# Mutating an antibody Fv against 7,8-dihydroneopterin aldolase

The target, 7,8-dihydroneopterin aldolase from the PVC group: MSSDRKTMDQIRLSRITLNTVIGVNPRERKTPQPVNVDLTLHLDLRAAGRRDRLRDTIDYAALVQRVRKVASKSHFRLLESLAEALAGLCLREKRVAAVDVTVEKPQALPGIGVAVTISRSR

The starting binder: VH: EVQLVESGGGLVQPGGSLRLSCAASGFSIWIAEIHWVRQAPGKGLEWVAVIDNLEDTTAYADSVKGRFTISADTSKNTAYLQMNSLRAEDTAVYYCARFGIYSSPQQDYWGQGTLVTVSS VL: DIQMTQSPSSLSASVGDRVTITCRASQDIMKFLAWYQQKPGKAPKLLIYSADKLQSGVPSRFSGSGSGTDFTLTISSLQPEDFATYYCQQGYSYPYTFGQGTKVEIK

This is the structural model for those sequences.
């Protein structure tokens, strides 16, 4: 167990509010709706902390820009599918060993949000 | 359900040009990296080029740089390889591919290939 | 460019044999290493990704190990359908590169 994710350092990107076409209902197929995204990136941050250099860490501003671009151009039916796409984006970063992705549809039912959380590793 | 289909291969004389197509179905190429890999008869695999449509970037193997151009038309869900100044050593089966480099390797897909023969 | 060197270039083996193929990268590629199997007339098939992760649908007799520059593909008990050519590929930096291949033949 040389890479236990629970003991690895992490970068959290929280409360990413996106607008995306998502859901199976006819109204949902053409009109973007808000979703909330949390990303937890698991990686080794020791070199970045010691050397204070951007090349030793993740450009999370650029990552968020890619996340927003994917959401704005996507029309997935399922939260699971959007979560998979966002996990893939995160794992394009070579330094990221694993990612936890939560995607929430805050207005999925009256007074009830629905979220999916997935974990993916390299 | 995911499919990549190459087309446009054939016989061409040295110095000639050919354009290969890679039609994708089952996923949208605008979010994906699409690669070309070739294999000369009886030889190993050689990576040729990539287009990253999300980042609007391309890269090429040194053996083809300046002669080949990769592009995509996301409205047709198709990537292209424009091959100019063809040489005998470009003779190969050309595959388009999407590599599964994540923990969700279901996204590693290859076409069946299209043969390009460069001969007098 | 990162050069990938496979060893051996070919081998002869019998059904049931343990087969080991090695791949060396000319620089540190972390675990960005894939193993492919190819049969004549077919596109390559992914066996191992991230150096040691088994692709879905691939039999558990295949395994990979390594990190950095030295990598190994192992077939624990060779089966008739495993006679093929095997390639390692680095996906660390462009241009991506393949090893020269290892042909596994029936003894």
């Amino acid at each position: 167990m040389s890479s236990d994710r629970k003991t690895m350092d992490q970068i959290r990107l929280s409360r990413i509010t996106l607008n995306t076409v998502i859901g199976v209902n006819p109204r949902e197929r053409k009109t973007p709706q808000p979703v909330n995204v949390d990303l937890t990136l698991h990686l080794d941050l020791r070199a970045a902390g010691r050397r204070d250099r951007l090349r030793d860490t993740i450009d999370y501003a650029a990552l968020v820009q890619r996340v927003r671009k994917v959401a704005s151009k996507s029309h997935f039916r399922l939260l699971e599918s959007l979560a998979e796409a966002l996990a893939g984006l995160c794992l394009r970063e070579k330094r990221v060993a694993a990612v936890d992705v939560t995607v929430e549809k805050p207005q999925a039912l009256p007074g009830i949000g629905v979220a999916v959380t997935i974990s993916r590793s390299r | 359900e995911v499919q990549l289909v190459e087309s446009g291969g054939g016989l061409v004389q040295p110095g000639g040009s050919l354009r290969l197509s890679c039609a994708a179905s089952g996923f949208s190429i605008w979010i994906a990296e699409i690669h070309w890999v070739r294999q000369a008869p009886g030889k190993g695999l050689e990576w040729v080029a990539v287009i990253d449509n999300l980042e609007d970037t391309t890269a090429y193997a040194d053996s083809v740089k300046g002669r080949f151009t990769i592009s995509a038309d996301t409205s047709k869900n198709t990537a292209y390889l424009q091959m100019n100044s063809l040489r005998a050593e470009d003779t190969a089966v050309y595959y388009c591919a999407r590599f599964g480099i994540y923990s969700s390797p279901q996204q590693d897909y290859w076409g069946q290939g299209t043969l390009v023969t460069v001969s007098s | 460019d990162i050069q990938m060197t496979q060893s051996p270039s070919s081998l002869s083996a019998s059904v049931g044999d343990r087969v080991t193929i090695t791949c060396r990268a000319s620089q540190d590629i972390m675990k960005f290493l894939a193993w492919y199997q190819q049969k004549p007339g077919k596109a390559p098939k992914l066996l191992i990704y991230s150096a040691d992760k088994l692709q879905s649908g691939v039999p558990s007799r295949f395994s990979g190990s390594g990190s950095g520059t030295d990598f190994t593909l192992t077939i624990s008990s060779l089966q008739p359908e495993d006679f093929a050519t095997y390639y390692c590929q680095q996906g660390y930096s462009y241009p991506y590169t393949f090893g020269q291949g290892t042909k596994v033949e029936i003894k």

Numbering is sequential along each chain. Binder residues are marked heavy or light, and unmarked ones belong to the target.

The site combines basic side chains (R66, K69, K73, R92) with nonpolar surface (V70, G88, L91), all on helices, plus strand residue S121 and loop residues K94 and R122. A model's assessment of predicted interfaces supplies each mutation's effect, so structures and outcomes alike are computed, not measured. Each step mutates the template, the best design so far.

## 1. Heavy W30F and E55D

Heavy W30 rests against V70 and K73, and heavy E55 forms a salt bridge with R66. How does binding shift, if at all, with heavy W30F and E55D?

Predicted binding shifts upward, and both mutations enter the template. Heavy F30 lies against K73 and F76, while heavy D55 keeps the bridge and meets R92. Heavy L54 leaves K69 for A85 and L89, and heavy N53 gains a backbone hydrogen bond to K73. Smaller side chains may seat the loops better, though neither mutation can be credited alone.

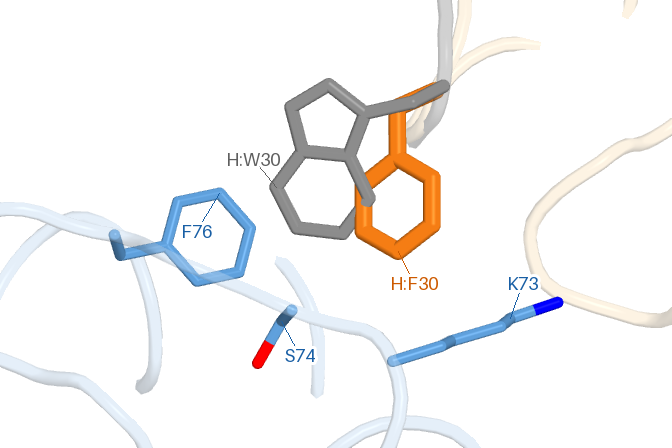
Heavy W30F near K73, S74 and F76, with the old binder laid onto the new pose, the old side chain gray, the new one orange and target residues blue. Here and below, any dashes link polar atoms that lie close in one sampled model; the discussion ignores those that don't recur across predictions.

## 2. Light M30R

Light M30 only grazes K94. Is there any binding benefit from light M30R?

Neither benefit nor harm is predicted, so the template stands. The arginine hydrogen-bonds to the K94 backbone, perhaps merely replacing a bond to water.

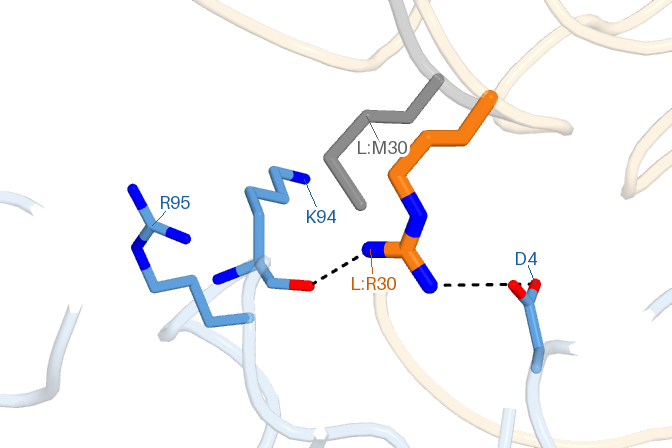
Light M30R near D4, K94 and R95.

## 3. Heavy D55E and light G91A

Heavy D55 contacts R66 and R92, and the light G91 backbone hydrogen-bonds to K94. What would you anticipate from heavy D55E with light G91A?

A decline in predicted binding, so neither is kept. The glutamate still bridges to R66 but leaves R92, and the alanine makes no steady contact. The binder shifts, parting heavy F30 from F76. Either larger side chain could be disturbing the fit.

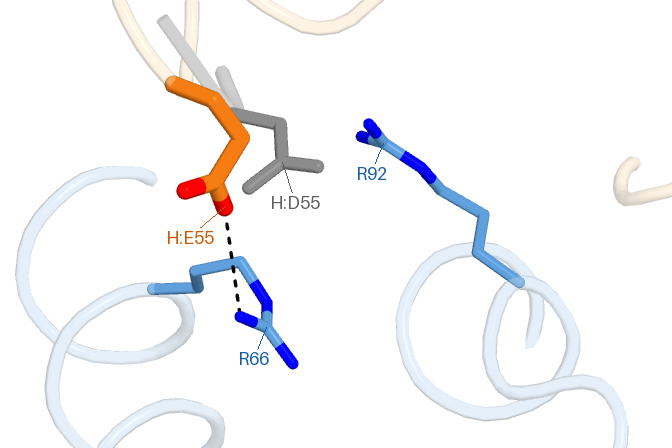
Heavy D55E near R66 and R92, with the old binder laid onto the new pose.

## 4. Light S93D

Light S93 has no lasting contact with the target. Does light S93D favour or disfavour binding?

It disfavours modelled binding and is dropped. The aspartate bridges to K94, but the binder moves, separating heavy F30 from F76 and heavy L54 from A85. The new charge pair apparently costs better contacts elsewhere.

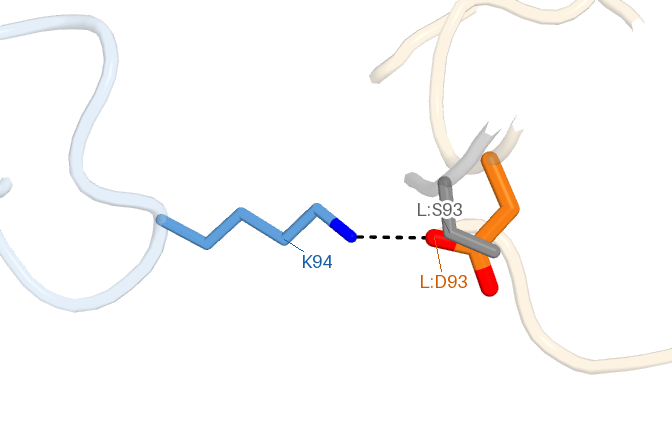
Light S93D beside K94.

## 5. Heavy D52E and D56E

Heavy D52 forms a salt bridge with R92, as heavy D56 does with K69 and K73. Which way, if any, does binding move with heavy D52E and D56E?

It moves downward in the prediction, and the template stays. The bridges survive, but backbone hydrogen bonds from heavy I31 to R92 and heavy N53 to K73 disappear. Longer acids may hold the loops too far out.

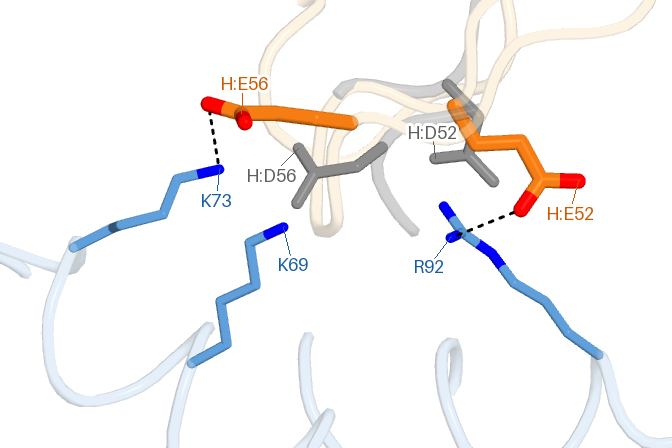
Heavy D52E and D56E with K69, K73 and R92.

## 6. Heavy Y102N and light F32P

Heavy Y102 leans on L91, and light F32 on K94 and R122. Does binding gain anything from heavy Y102N with light F32P?

No, the pair is a large predicted liability and is discarded. The asparagine's backbone bonds to R122, but the proline finds no steady contact and the pose changes. Lost aromatic packing is a plausible cause, and proline may also distort its loop.

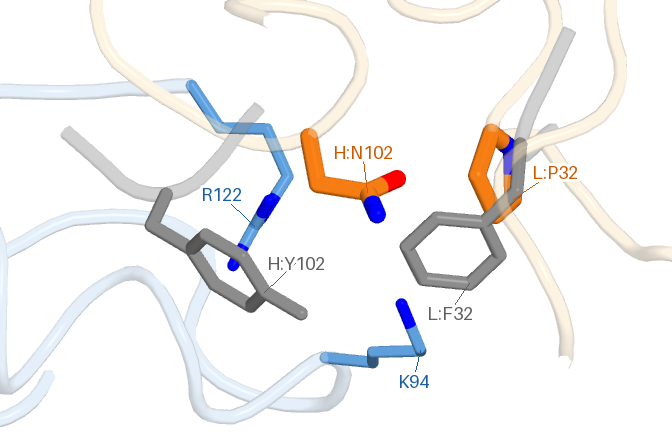
Heavy Y102N and light F32P near K94 and R122, with the old binder laid onto the new pose.

## 7. Light G91H and Y96V

Light Y96 and the backbone of light G91 both hydrogen-bond to K94. If you try light G91H and Y96V, what do you expect?

Computed binding declines, leaving the template unchanged. Neither new residue holds the target steadily. The light Y92 backbone picks up a bond to K94, apparently too little to replace the lysine's lost partners.

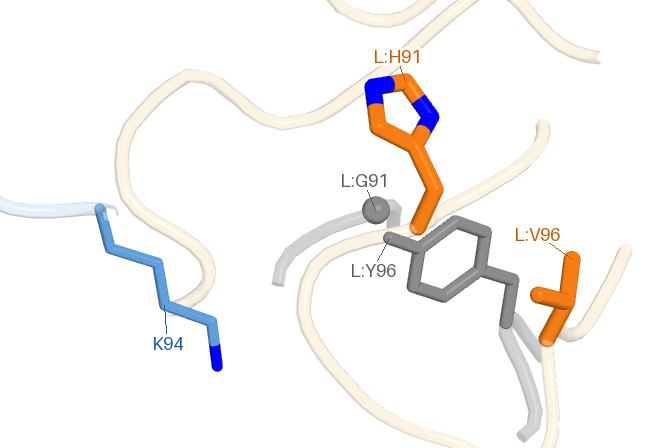
Light G91H and Y96V around K94.

## 8. Heavy E33Y and D55E

Heavy E33 just brushes R92, while heavy D55 contacts R66 and R92. Do heavy E33Y and D55E work for or against binding?

They are predicted to work against it, and both are dropped. The tyrosine packs against R92, but heavy E55 leaves that arginine and heavy F30 loses F76. The echo of step 3 casts suspicion on heavy D55E, though neither step isolates it.

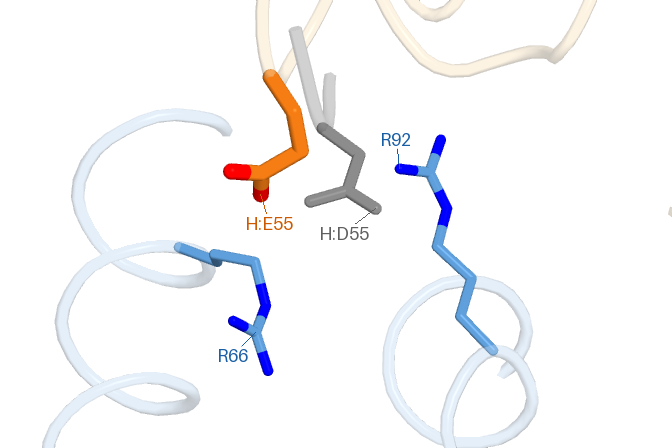
Heavy D55E beside R66 and R92, with the old binder overlaid on the new pose.

## 9. Heavy F30Y and I31R

Heavy F30 touches K73 and F76. Heavy I31 also touches F76, and its backbone bonds to R92. How does binding respond to heavy F30Y and I31R?

Predicted binding falls sharply, and the template stands. The variant cannot be placed reliably, so no contacts explain the fall. One guess is that arginine suits neither the F76 ring nor the positive charges nearby.

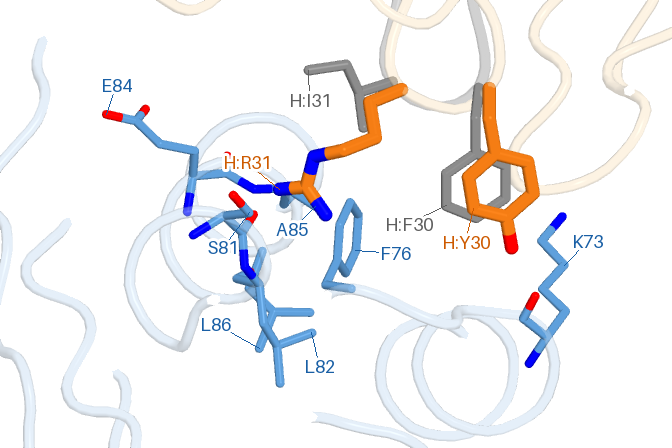
Heavy F30Y and I31R laid onto the earlier pose, near K73, F76, E84 and A85.

## 10. Heavy E33A

Heavy E33 scarcely reaches R92. Is there any benefit from heavy E33A?

Yes, a predicted benefit, and it joins the template. Alanine hardly touches R92 either, but heavy D55 now bridges to that arginine, heavy I101 meets G88, and heavy S103 pairs backbones with S121. Light G91 and Y96 lose their bonds to K94. Removing a charge that lacks a steady partner may let its neighbours settle closer.

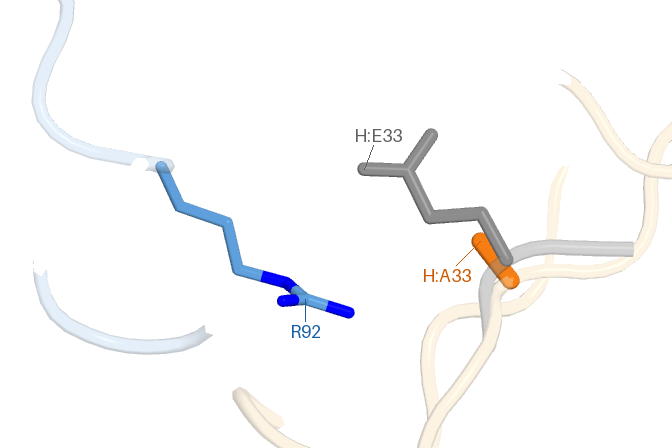
Heavy E33A beside R92.

## 11. Heavy N53S and light Y92W

The heavy N53 backbone bonds to K73, and light Y92 holds K94 by packing and a backbone bond. What would you anticipate from heavy N53S with light Y92W?

An improvement in modelled binding, and both are carried forward. Serine keeps the K73 bond. Tryptophan packs against K94 without the backbone bond, while light G91 and Y96 regain their bonds to that lysine. The broader ring may position K94 better, but the serine could also contribute.

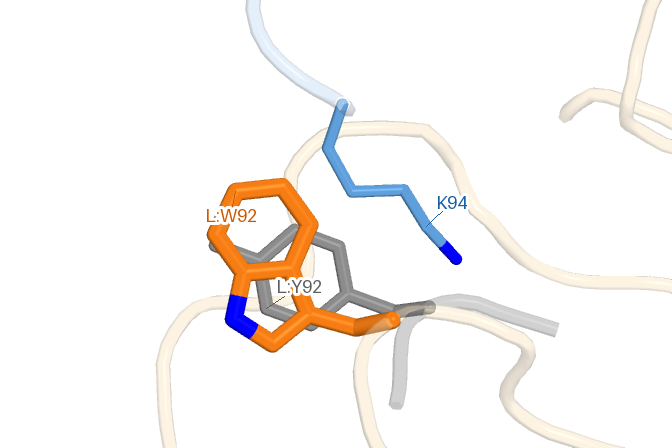
Light Y92W beside K94.

## 12. Heavy D55G and Y102H

Heavy D55 packs and pairs charges with R92, while heavy Y102 now only skims R122. Do heavy D55G and Y102H favour or disfavour binding?

They disfavour predicted binding and are not kept. Histidine rests on G88 and L91, but glycine gives up the R92 bridge, and heavy S53 and D56 lose their links to K73. Those polar losses probably outweigh the added packing.

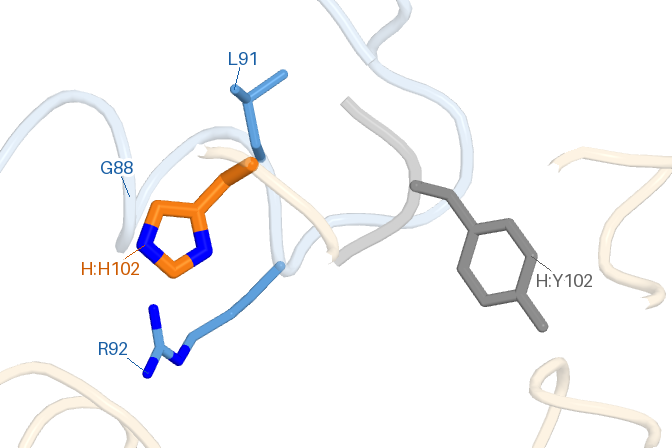
Heavy Y102H near G88, L91 and R92, with the old binder laid onto the new pose.

## 13. Heavy A32W

Heavy A32 makes only glancing contact with R92. How does binding shift, if at all, with heavy A32W?

Computed binding shifts far downward, so alanine stays. Tryptophan reaches G88, but the binder is displaced, taking heavy F30 off F76 and heavy L54 off A85. The ring seems to act as a wedge.

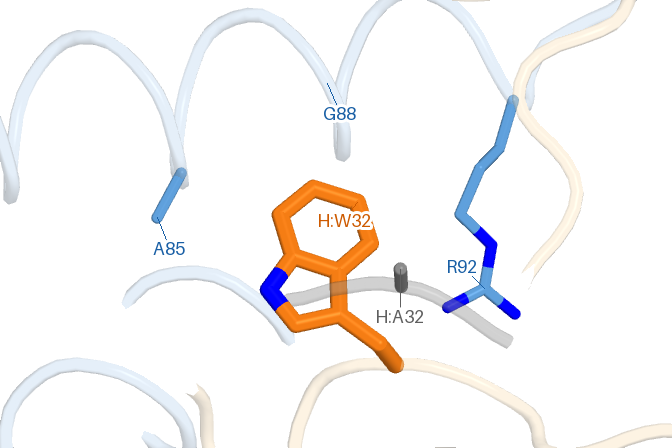
Heavy A32W near A85, G88 and R92.

## 14. Heavy F30S and I31M

Heavy F30 covers K73 and F76, and heavy I31 contacts F76 and R92. Is anything gained from heavy F30S and I31M?

No, the pair is a predicted liability and is set aside. Methionine keeps the isoleucine's contacts and adds E84 and A85, but serine has no stable partner. The extra reach apparently cannot repay the missing ring.

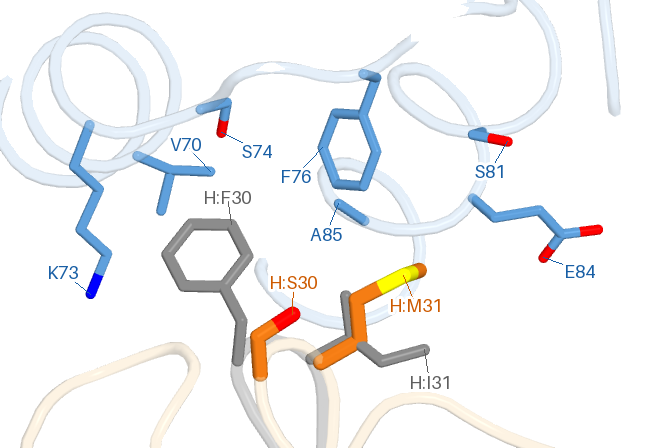
Heavy F30S and I31M near K73, F76, E84 and A85.

## 15. Heavy L54D

Heavy L54 nestles among V70, A85, L89 and R92. If you try heavy L54D, what outcome do you expect?

A steep decline in predicted binding, so leucine remains. No trustworthy pose emerges to show contacts. Burying a charge in this largely nonpolar patch is probably too costly, even beside R92.

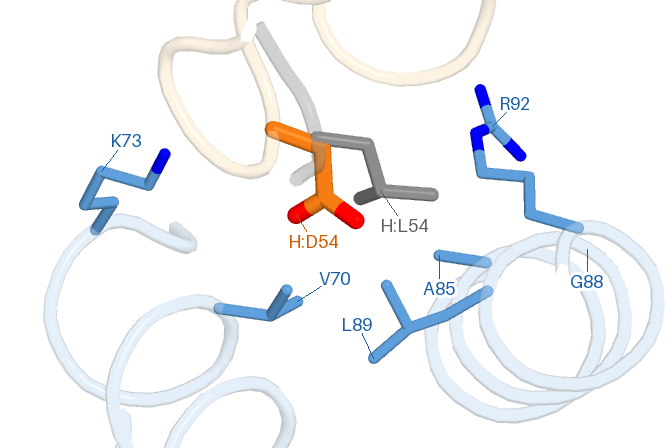
Heavy L54D laid onto the earlier pose, among V70, A85, L89 and R92.

## 16. Light F32D

Light F32 lies against K94 and R122. Does light F32D help or hinder binding?

It is predicted to hinder it, and the template is unchanged. Aspartate bridges to K94, but the ring's packing goes, as does the bond from light Y96 to K94. Consistent with step 6, this position seems to need a broad surface more than an opposite charge.

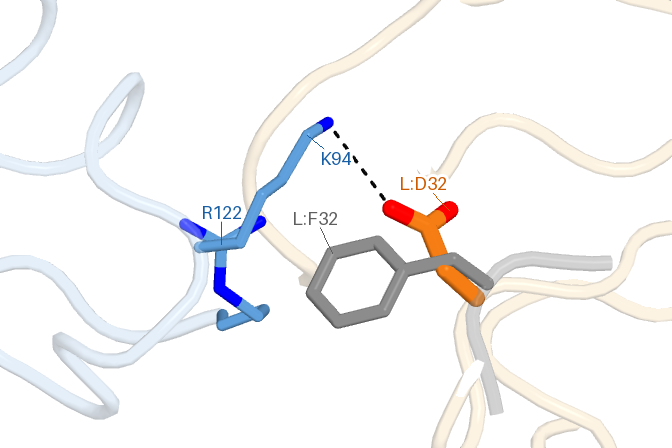
Light F32D with K94 and R122.

## What this target wants from a binder

The best design comes from step 11 and carries heavy W30F, E33A, N53S and E55D with light Y92W. It is predicted to bind far better than the start, through a confidently modelled interface.

Its sequence: VH: EVQLVESGGGLVQPGGSLRLSCAASGFSIFIAAIHWVRQAPGKGLEWVAVIDSLDDTTAYADSVKGRFTISADTSKNTAYLQMNSLRAEDTAVYYCARFGIYSSPQQDYWGQGTLVTVSS VL: DIQMTQSPSSLSASVGDRVTITCRASQDIMKFLAWYQQKPGKAPKLLIYSADKLQSGVPSRFSGSGSGTDFTLTISSLQPEDFATYYCQQGWSYPYTFGQGTKVEIK

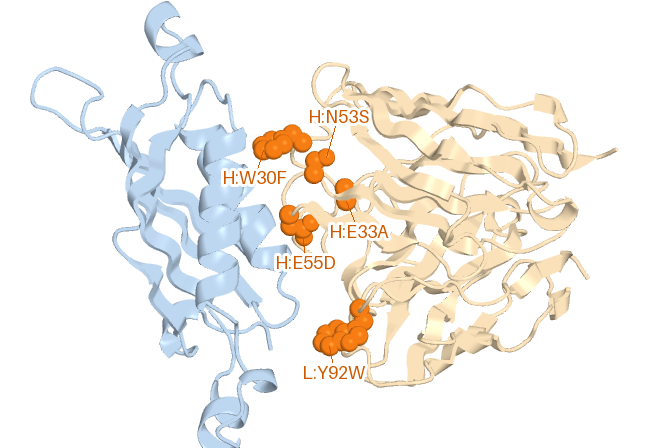
The final complex, with the target pale blue, the binder pale orange and side chains that differ from the start as orange spheres.

The predictions favour nonpolar anchors flanked by short acids. Heavy L54 covers V70, A85 and L89, while heavy F30 and I31 meet F76. Aspartates at heavy 52 and 55 pair with R92, and heavy D56 with K69 and K73. Heavy 32 and 33 do best as small alanines, and heavy I101 and S104 add backbone bonds to R122 and S121.

Around K94, the predictions favour aromatic packing from light F32 and W92, with hydrogen bonds from light Y96 and the light G91 backbone.

They disfavour an acid at heavy 54, light 32 or light 93, and bulk at heavy 32. Paired mutations also caution against lengthening the aspartates, removing the heavy F30 ring or placing arginine at heavy 31. Even on this basic surface, a new salt bridge is not expected to help if it costs established packing.